A minibinder for S-adenosylmethionine tRNA ribosyltransferase

Our target is S-adenosylmethionine tRNA ribosyltransferase from the Bacteroidota/Chlorobiota group, possibly just one domain of it.

Target sequence: MDISSTILSTAAKRGPDKSTCPSEIARMLFPNDWRKHMKAVLDTAIELHRQGKVVITQKGIPVDVDHIKGPVRIKIRE

Starting binder: GSVESFRGYFFKDFTVSLREVEVKVEGDIVILKVLGKTYEAPKENYEPENDNYMLFEIKRPDGKTIFIEVIRESEDKVLVLIWVPQ

Here is the predicted structure of the unmutated complex.
Amino acid sequence: MDISSTILSTAAKRGPDKSTCPSEIARMLFPNDWRKHMKAVLDTAIELHRQGKVVITQKGIPVDVDHIKGPVRIKIRE
Amino acid sequence: GSVESFRGYFFKDFTVSLREVEVKVEGDIVILKVLGKTYEAPKENYEPENDNYMLFEIKRPDGKTIFIEVIRESEDKVLVLIWVPQ
Repeated sequence: MDISSTILSTAAKRGPDKSTCPSEIARMLFPNDWRKHMKAVLDTAIELHRQGKVVITQKGIPVDVDHIKGPVRIKIRE
Repeated sequence: GSVESFRGYFFKDFTVSLREVEVKVEGDIVILKVLGKTYEAPKENYEPENDNYMLFEIKRPDGKTIFIEVIRESEDKVLVLIWVPQ
């Protein structure tokens, strides 16, 4: 039930050419109240990005993780 | 409730049947119709190999941007998230 592991396994299953998103991860882990966990999921994805494990994109373009505006996708970076 | 994703946005969401969502490509724009409302955005799909996801970026006359995510949850259900700046 770890957010980090769920992001990584889901992104890895999708492969580098596809993606997942915070709402998908939140709904998998917290189906009854996923909306309030969206921030925690995004924050975890940002940490994984800083560790070099994922890429966070919007419209296929890597975002500036310090200035995210709106929804993002998460891709494996292996 | 409202959830702030980052930097002044909140979203609202609803689940509809696939039949209640219409997406049309007309030239350089994509038209989304859902729940009696019509939205237009540039023909941009940042995940063309992912049939289960579309992102619409809609710039309003006041200079603010609305994002609409359309996520296919199952064979006949679609989750729609509308991201509105605060």

All structures and binding outcomes here are computational predictions, not laboratory measurements.

We begin with the binder substitutions R7N, E47H, F67L and E69L, and computed binding goes down sharply. In the starting design, our baseline, E47 forms a salt bridge with the target's R73, while F67 and E69 rest against the target's P71. Losing that charge and ring may matter, but the variant cannot be placed reliably, so its contacts are unknown.

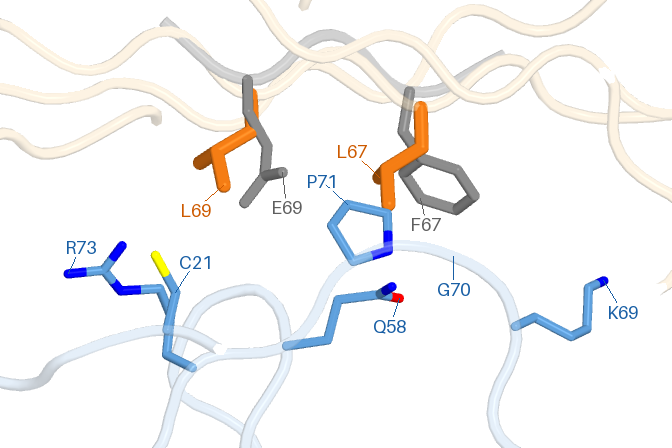
F67L and E69L, laid onto the earlier pose near target Q58, K69, G70 and P71, with old side chains gray, new ones orange and target residues blue. Only one of the repeated predictions is pictured each time, with dashes for its possible hydrogen bonds; only those that persist from model to model count as bonds in the text.

Next come F6D, R7K, F11A and E73D, and the modelled interaction gets weaker. F6 lies against the target's L42, and F11 against its W34, R35 and M38; neither replacement keeps a lasting contact. D73 preserves the salt bridge to target R27 and K7 meets target I68, so the missing rings are the likelier cause.

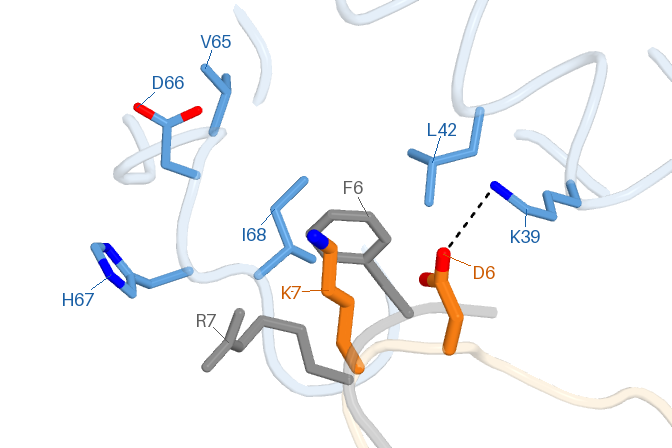
R7K and F6D near target K39, L42 and I68.

With F11A, E44D, E49F and L79F, the design is predicted to bind much more weakly. Position 11 again loses its contacts, and position 49 leaves the target's K18. F79 adds target W34 to leucine's contact with R27, but the binder shifts and the gain apparently cannot compensate.

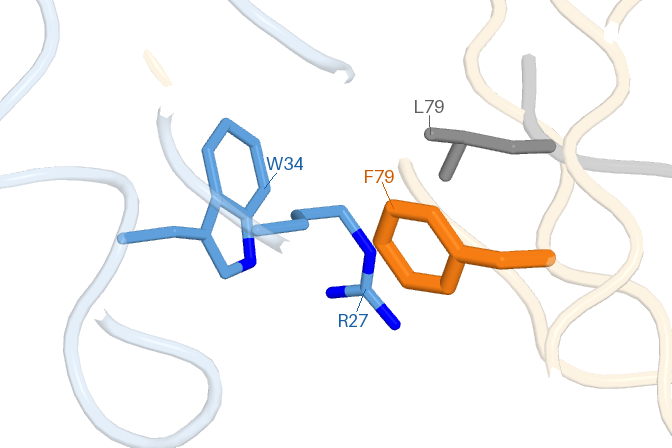
L79F beside target R27 and W34.

Now take E44Y, N50T, E69M and I71T, which are computed to be strongly unfavorable. Position 69 trades the target's P71 for C21, both threonines merely graze the target, and Y44 stays clear. As the binder shifts, its F67 loses target Q58 and G70, so the damage may be spread out.

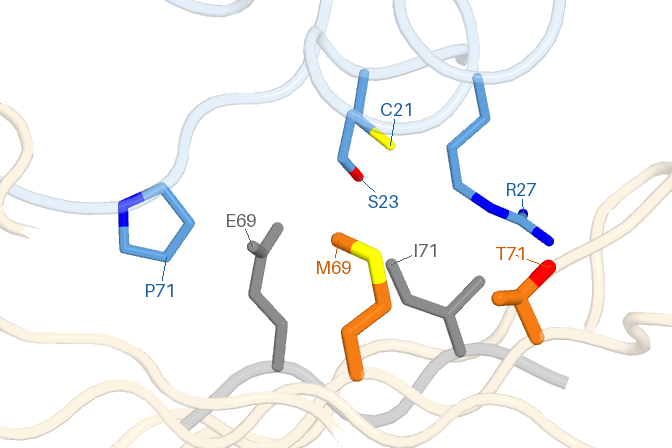
E69M and I71T near target C21, S23, R27 and P71.

Computed binding goes down with E69Q and L79M. M79 reaches both R27 and W34 on the target, but Q69 only brushes the P71 that glutamate sits against. Glutamine is nearly the same size, which suggests the negative charge matters on this basic surface.

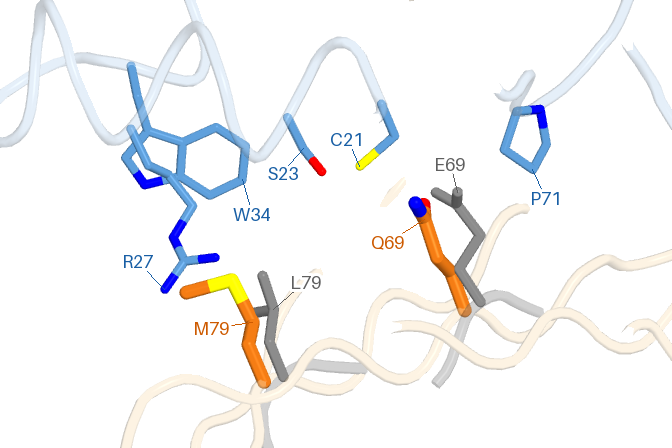
L79M and E69Q near target R27, W34 and P71.

The pair F11I and Y53R makes the design less likely to bind, by the model. Of phenylalanine's three target partners, isoleucine keeps only M38. Y53 lies along the target's R73; R53 adds a backbone hydrogen bond there but brings two positive charges together. Either substitution could be responsible.

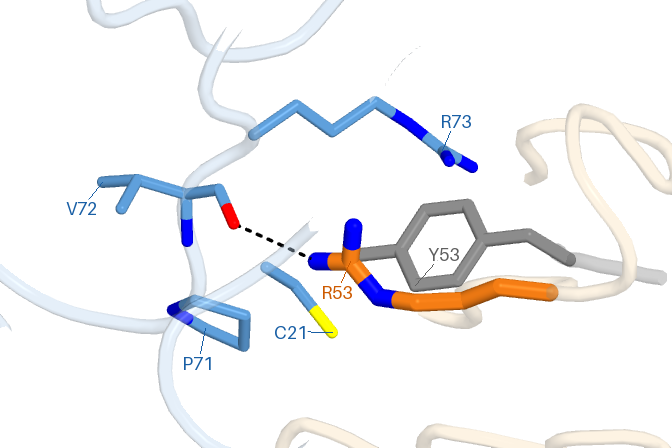
Y53R beside target C21 and R73.

Our next step combines V3Y, S5G, Y9W and K64T, and the modelled interaction gets stronger. Where valine had no lasting contact, Y3 meets the target's R35 and K36, and W9 extends tyrosine's contact with target K69 to G70. G5 skims the target helix, and T64 stays away. The added aromatic surface plausibly helps, though nothing is isolated. All four enter the baseline.

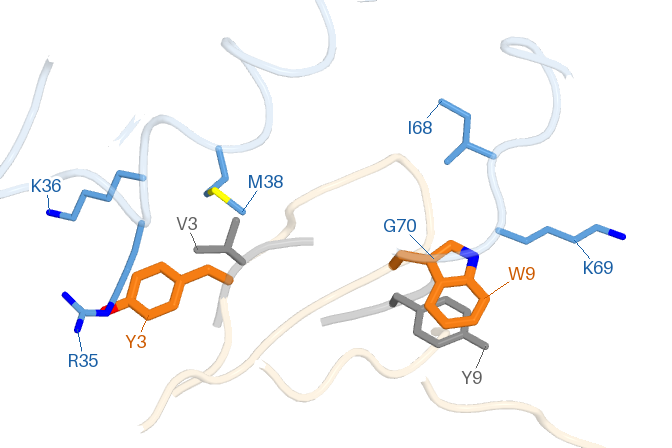
Y9W and V3Y near target R35, K36, K69 and G70.

F6Y with R7N leaves computed binding about level. Y6 keeps phenylalanine's contacts with target L42 and I68 but loses G70, while N7 gains a hydrogen bond to the I68 backbone. The baseline stays.

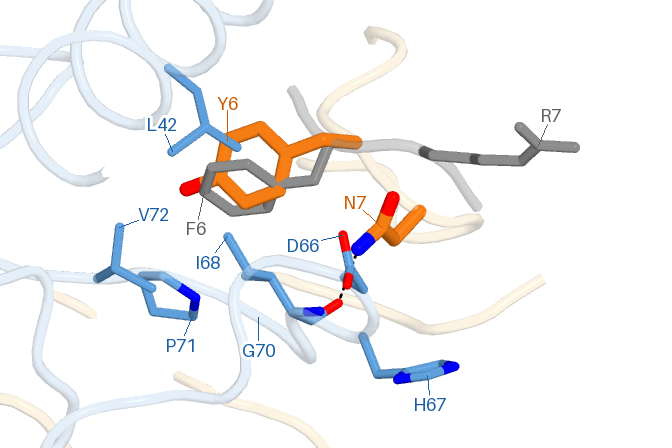
F6Y and R7N near target L42, I68 and G70.

With G5Y and E57Y, the modelled interaction gets much weaker. Y5 lies against the target's P22, M38 and L42, a fuller contact than glycine makes. Y57 still touches target K59 but cannot form glutamate's salt bridge, and the binder's E49 loses its own with target R73. Those charge pairs may outweigh the new contact.

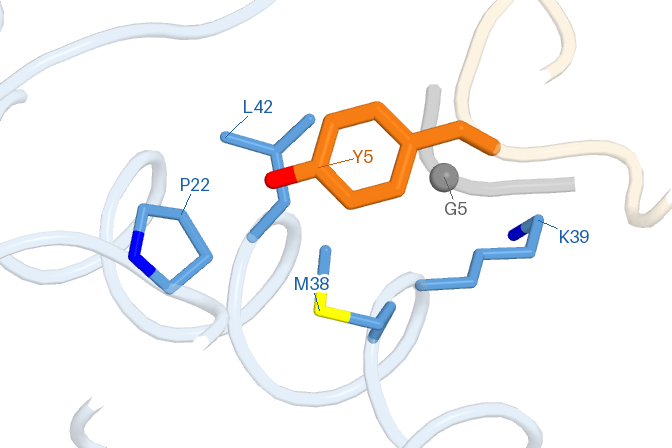
G5Y near target P22, M38 and L42.

After E49N and E69F, the design is far less likely to bind, by the model. In the baseline, E49 pairs with the target's R73 and E69 rests on its P71. Removing two acids from a basic patch could explain this, but the variant's placement is too uncertain to tell.

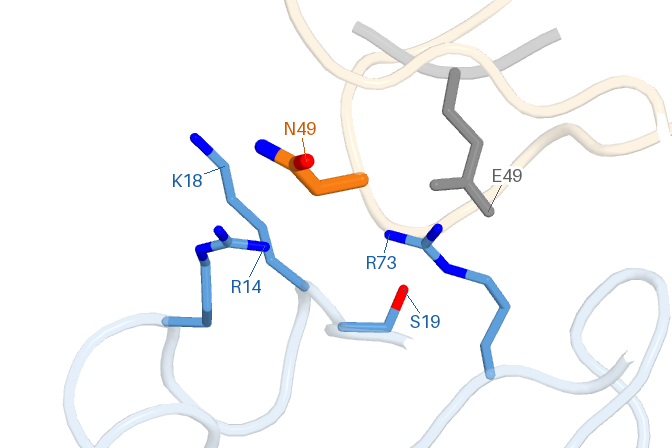
E49N, laid onto the earlier pose near target K18, S19 and R73.

E75K and L79Y make little difference to computed binding. Position 75 stays off the target, and Y79 keeps leucine's contact with target R27 while dropping W34. Neither is kept at this step.

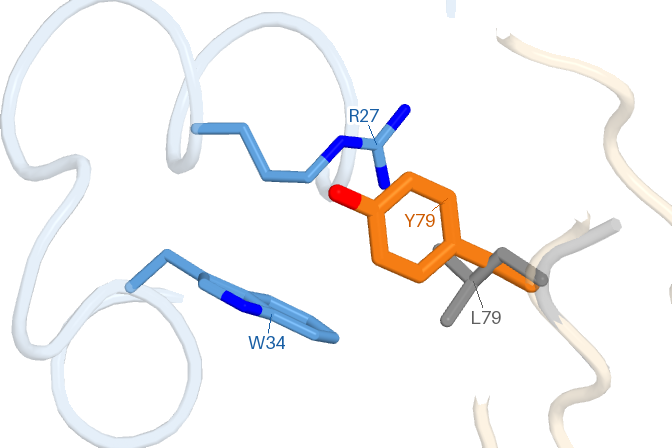
L79Y beside target R27 and W34.

Now we have G5E, E47Q, Y53Q and L79E, and computed binding goes down steeply. E79 gains a salt bridge to target R27 and Q53 a hydrogen bond to target R73, while Q47 keeps the backbone bond to target K59 but loses that to G60. E5 finds no partner, and the binder shifts, pulling its Y3 and F6 from some of theirs. New polar bonds, it seems, guarantee nothing.

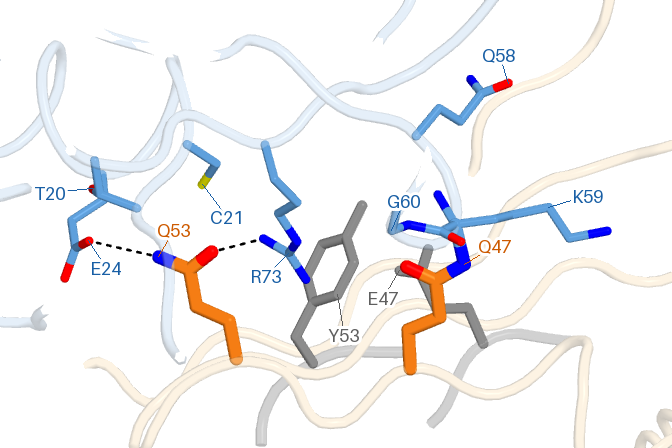
E47Q and Y53Q near target K59, G60 and R73.

With N52G and L79Y, the design is predicted to bind more tightly. Y79 again touches only target R27, and position 52 has no lasting contact before or after. The binder resettles, though: F6 trades target I68 and G70 for M38 and K39, and F11 gains a backbone hydrogen bond to target R35. Since L79Y made little difference alongside E75K, glycine's flexibility may be what permits this. Both join the baseline.

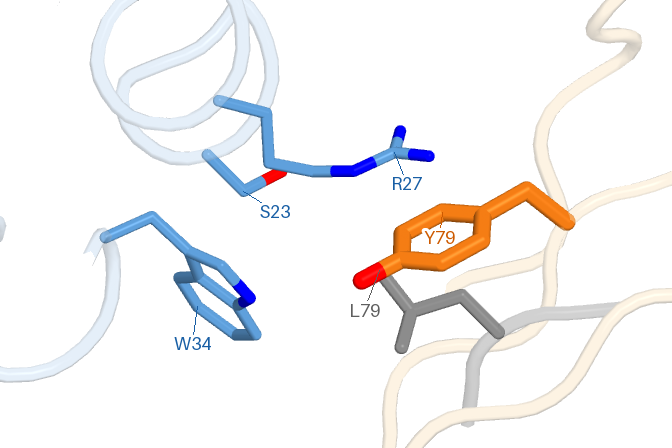
L79Y near target S23, R27 and W34.

The modelled interaction is essentially unchanged by F6Y and E22S. Tyrosine keeps target L42 but gives up M38 and K39, and position 22 remains outside the interface. Either ring seems acceptable at position 6, and we keep the baseline.

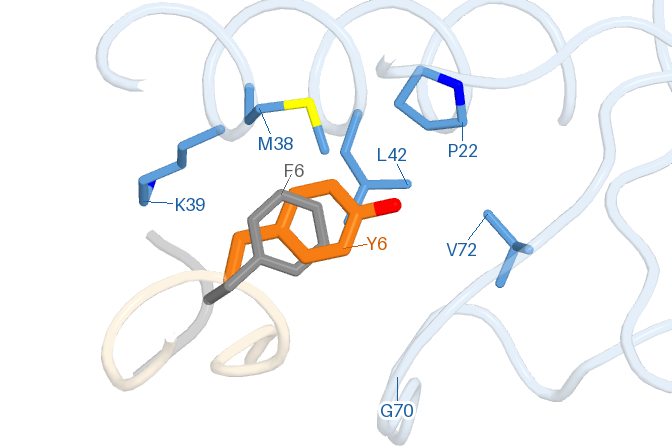
F6Y near target M38, K39 and L42.

For N50D, T64R, I71V and L81F, computed binding holds roughly steady. D50 loses asparagine's hydrogen bonds to target S19, V71 settles against target C21, F81 adds target S23 to leucine's W34, and R64 stays clear. Gains and losses may cancel as the binder shifts, and the baseline stands.

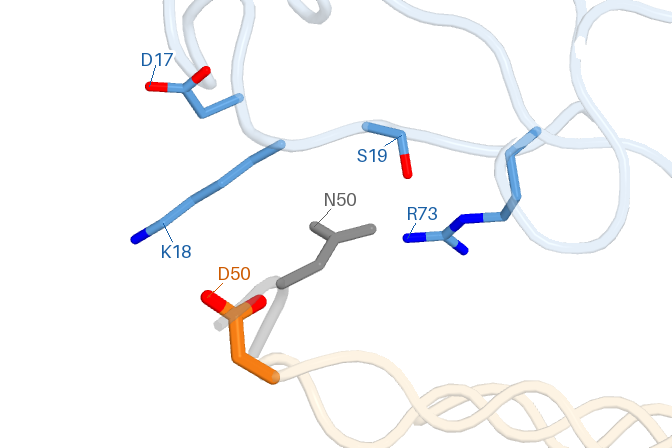
N50D near target K18, S19 and R73.

Y3L, L55Y, F67V and E69S are computed to be highly unfavorable. L3 loses tyrosine's contact with target K39, and position 55 leaves target K59 and P71 for R73. V67 keeps target P71 but not G70, while S69 loses both P71 and the salt bridge to R73. Much of the cover over that proline is gone, a plausible cause.

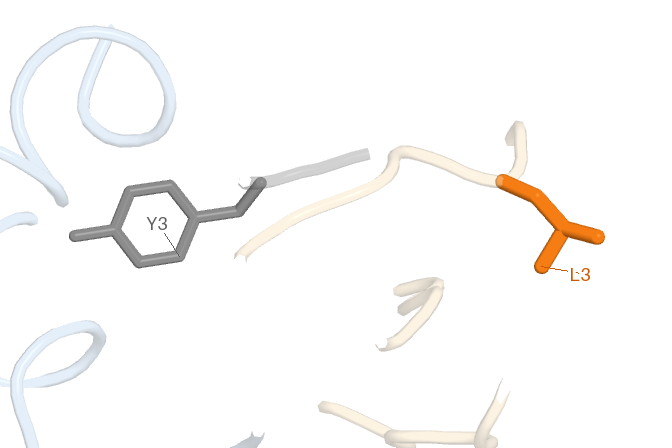
Y3L, with the old binder laid onto the new pose and no target residue close enough to draw.

With Y3M and W9S, the design is predicted to bind far more weakly. M3 loses target K39, while S9 hydrogen-bonds to the backbone of target G70, which tryptophan only grazed. The binder's F11 loses its bond to target R35, and its L81 leaves target W34, so the two rings may help seat the binder.

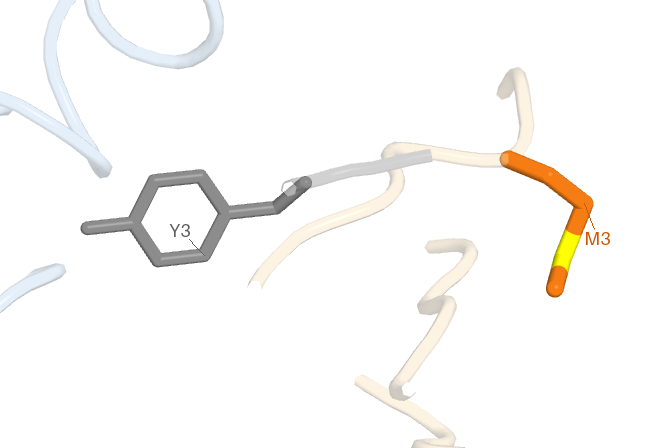
Y3M, with the old binder laid onto the new pose and no target residue near enough to show.

The best design overall therefore carries V3Y, S5G, Y9W, N52G, K64T and L79Y. It is predicted to bind much more tightly than the start, with a confidently modelled interface.

Final binder: GSYEGFRGWFFKDFTVSLREVEVKVEGDIVILKVLGKTYEAPKENYEPENDGYMLFEIKRPDGTTIFIEVIRESEDKVYVLIWVPQ

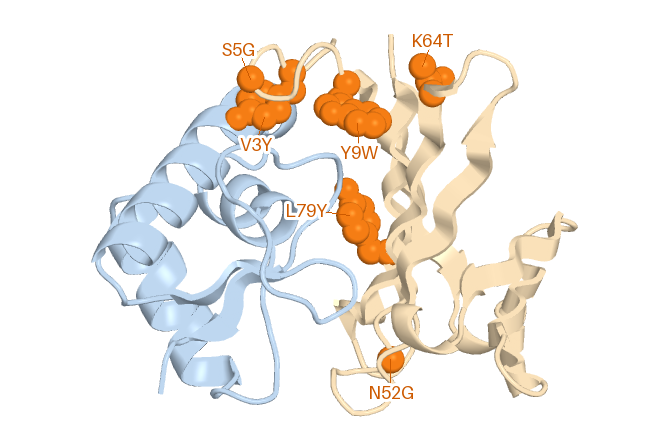
The whole final complex, with the target pale blue, the binder pale orange and side chains that differ from the start as orange spheres.

So what does this target want? Bearing in mind that substitutions always came in groups, the predictions favor aromatic binder side chains against the target helix from W34 to L42: F11, phenylalanine or tyrosine at 6, and Y3, supported by L81 and W83. They favor covering the target's P71 with the binder's L55, F67 and W83, and keeping the binder's W9 nearby.

Around those patches, they favor acids facing the target's positive charges: binder D13 with target R35, D51 with K18, E57 with K59, E69 with R73 and E73 with R27. The binder's Y53 and Y79 lie along target R73 and R27, and its loops do well with glycine at 5 and 52.

The predictions argue against giving up the rings at binder positions 3, 6, 11 and 67, placing a positive charge beside target R73, or removing the acids at 47, 49, 57 and 69. Every variant that replaces the binder's E69 is predicted to bind more weakly.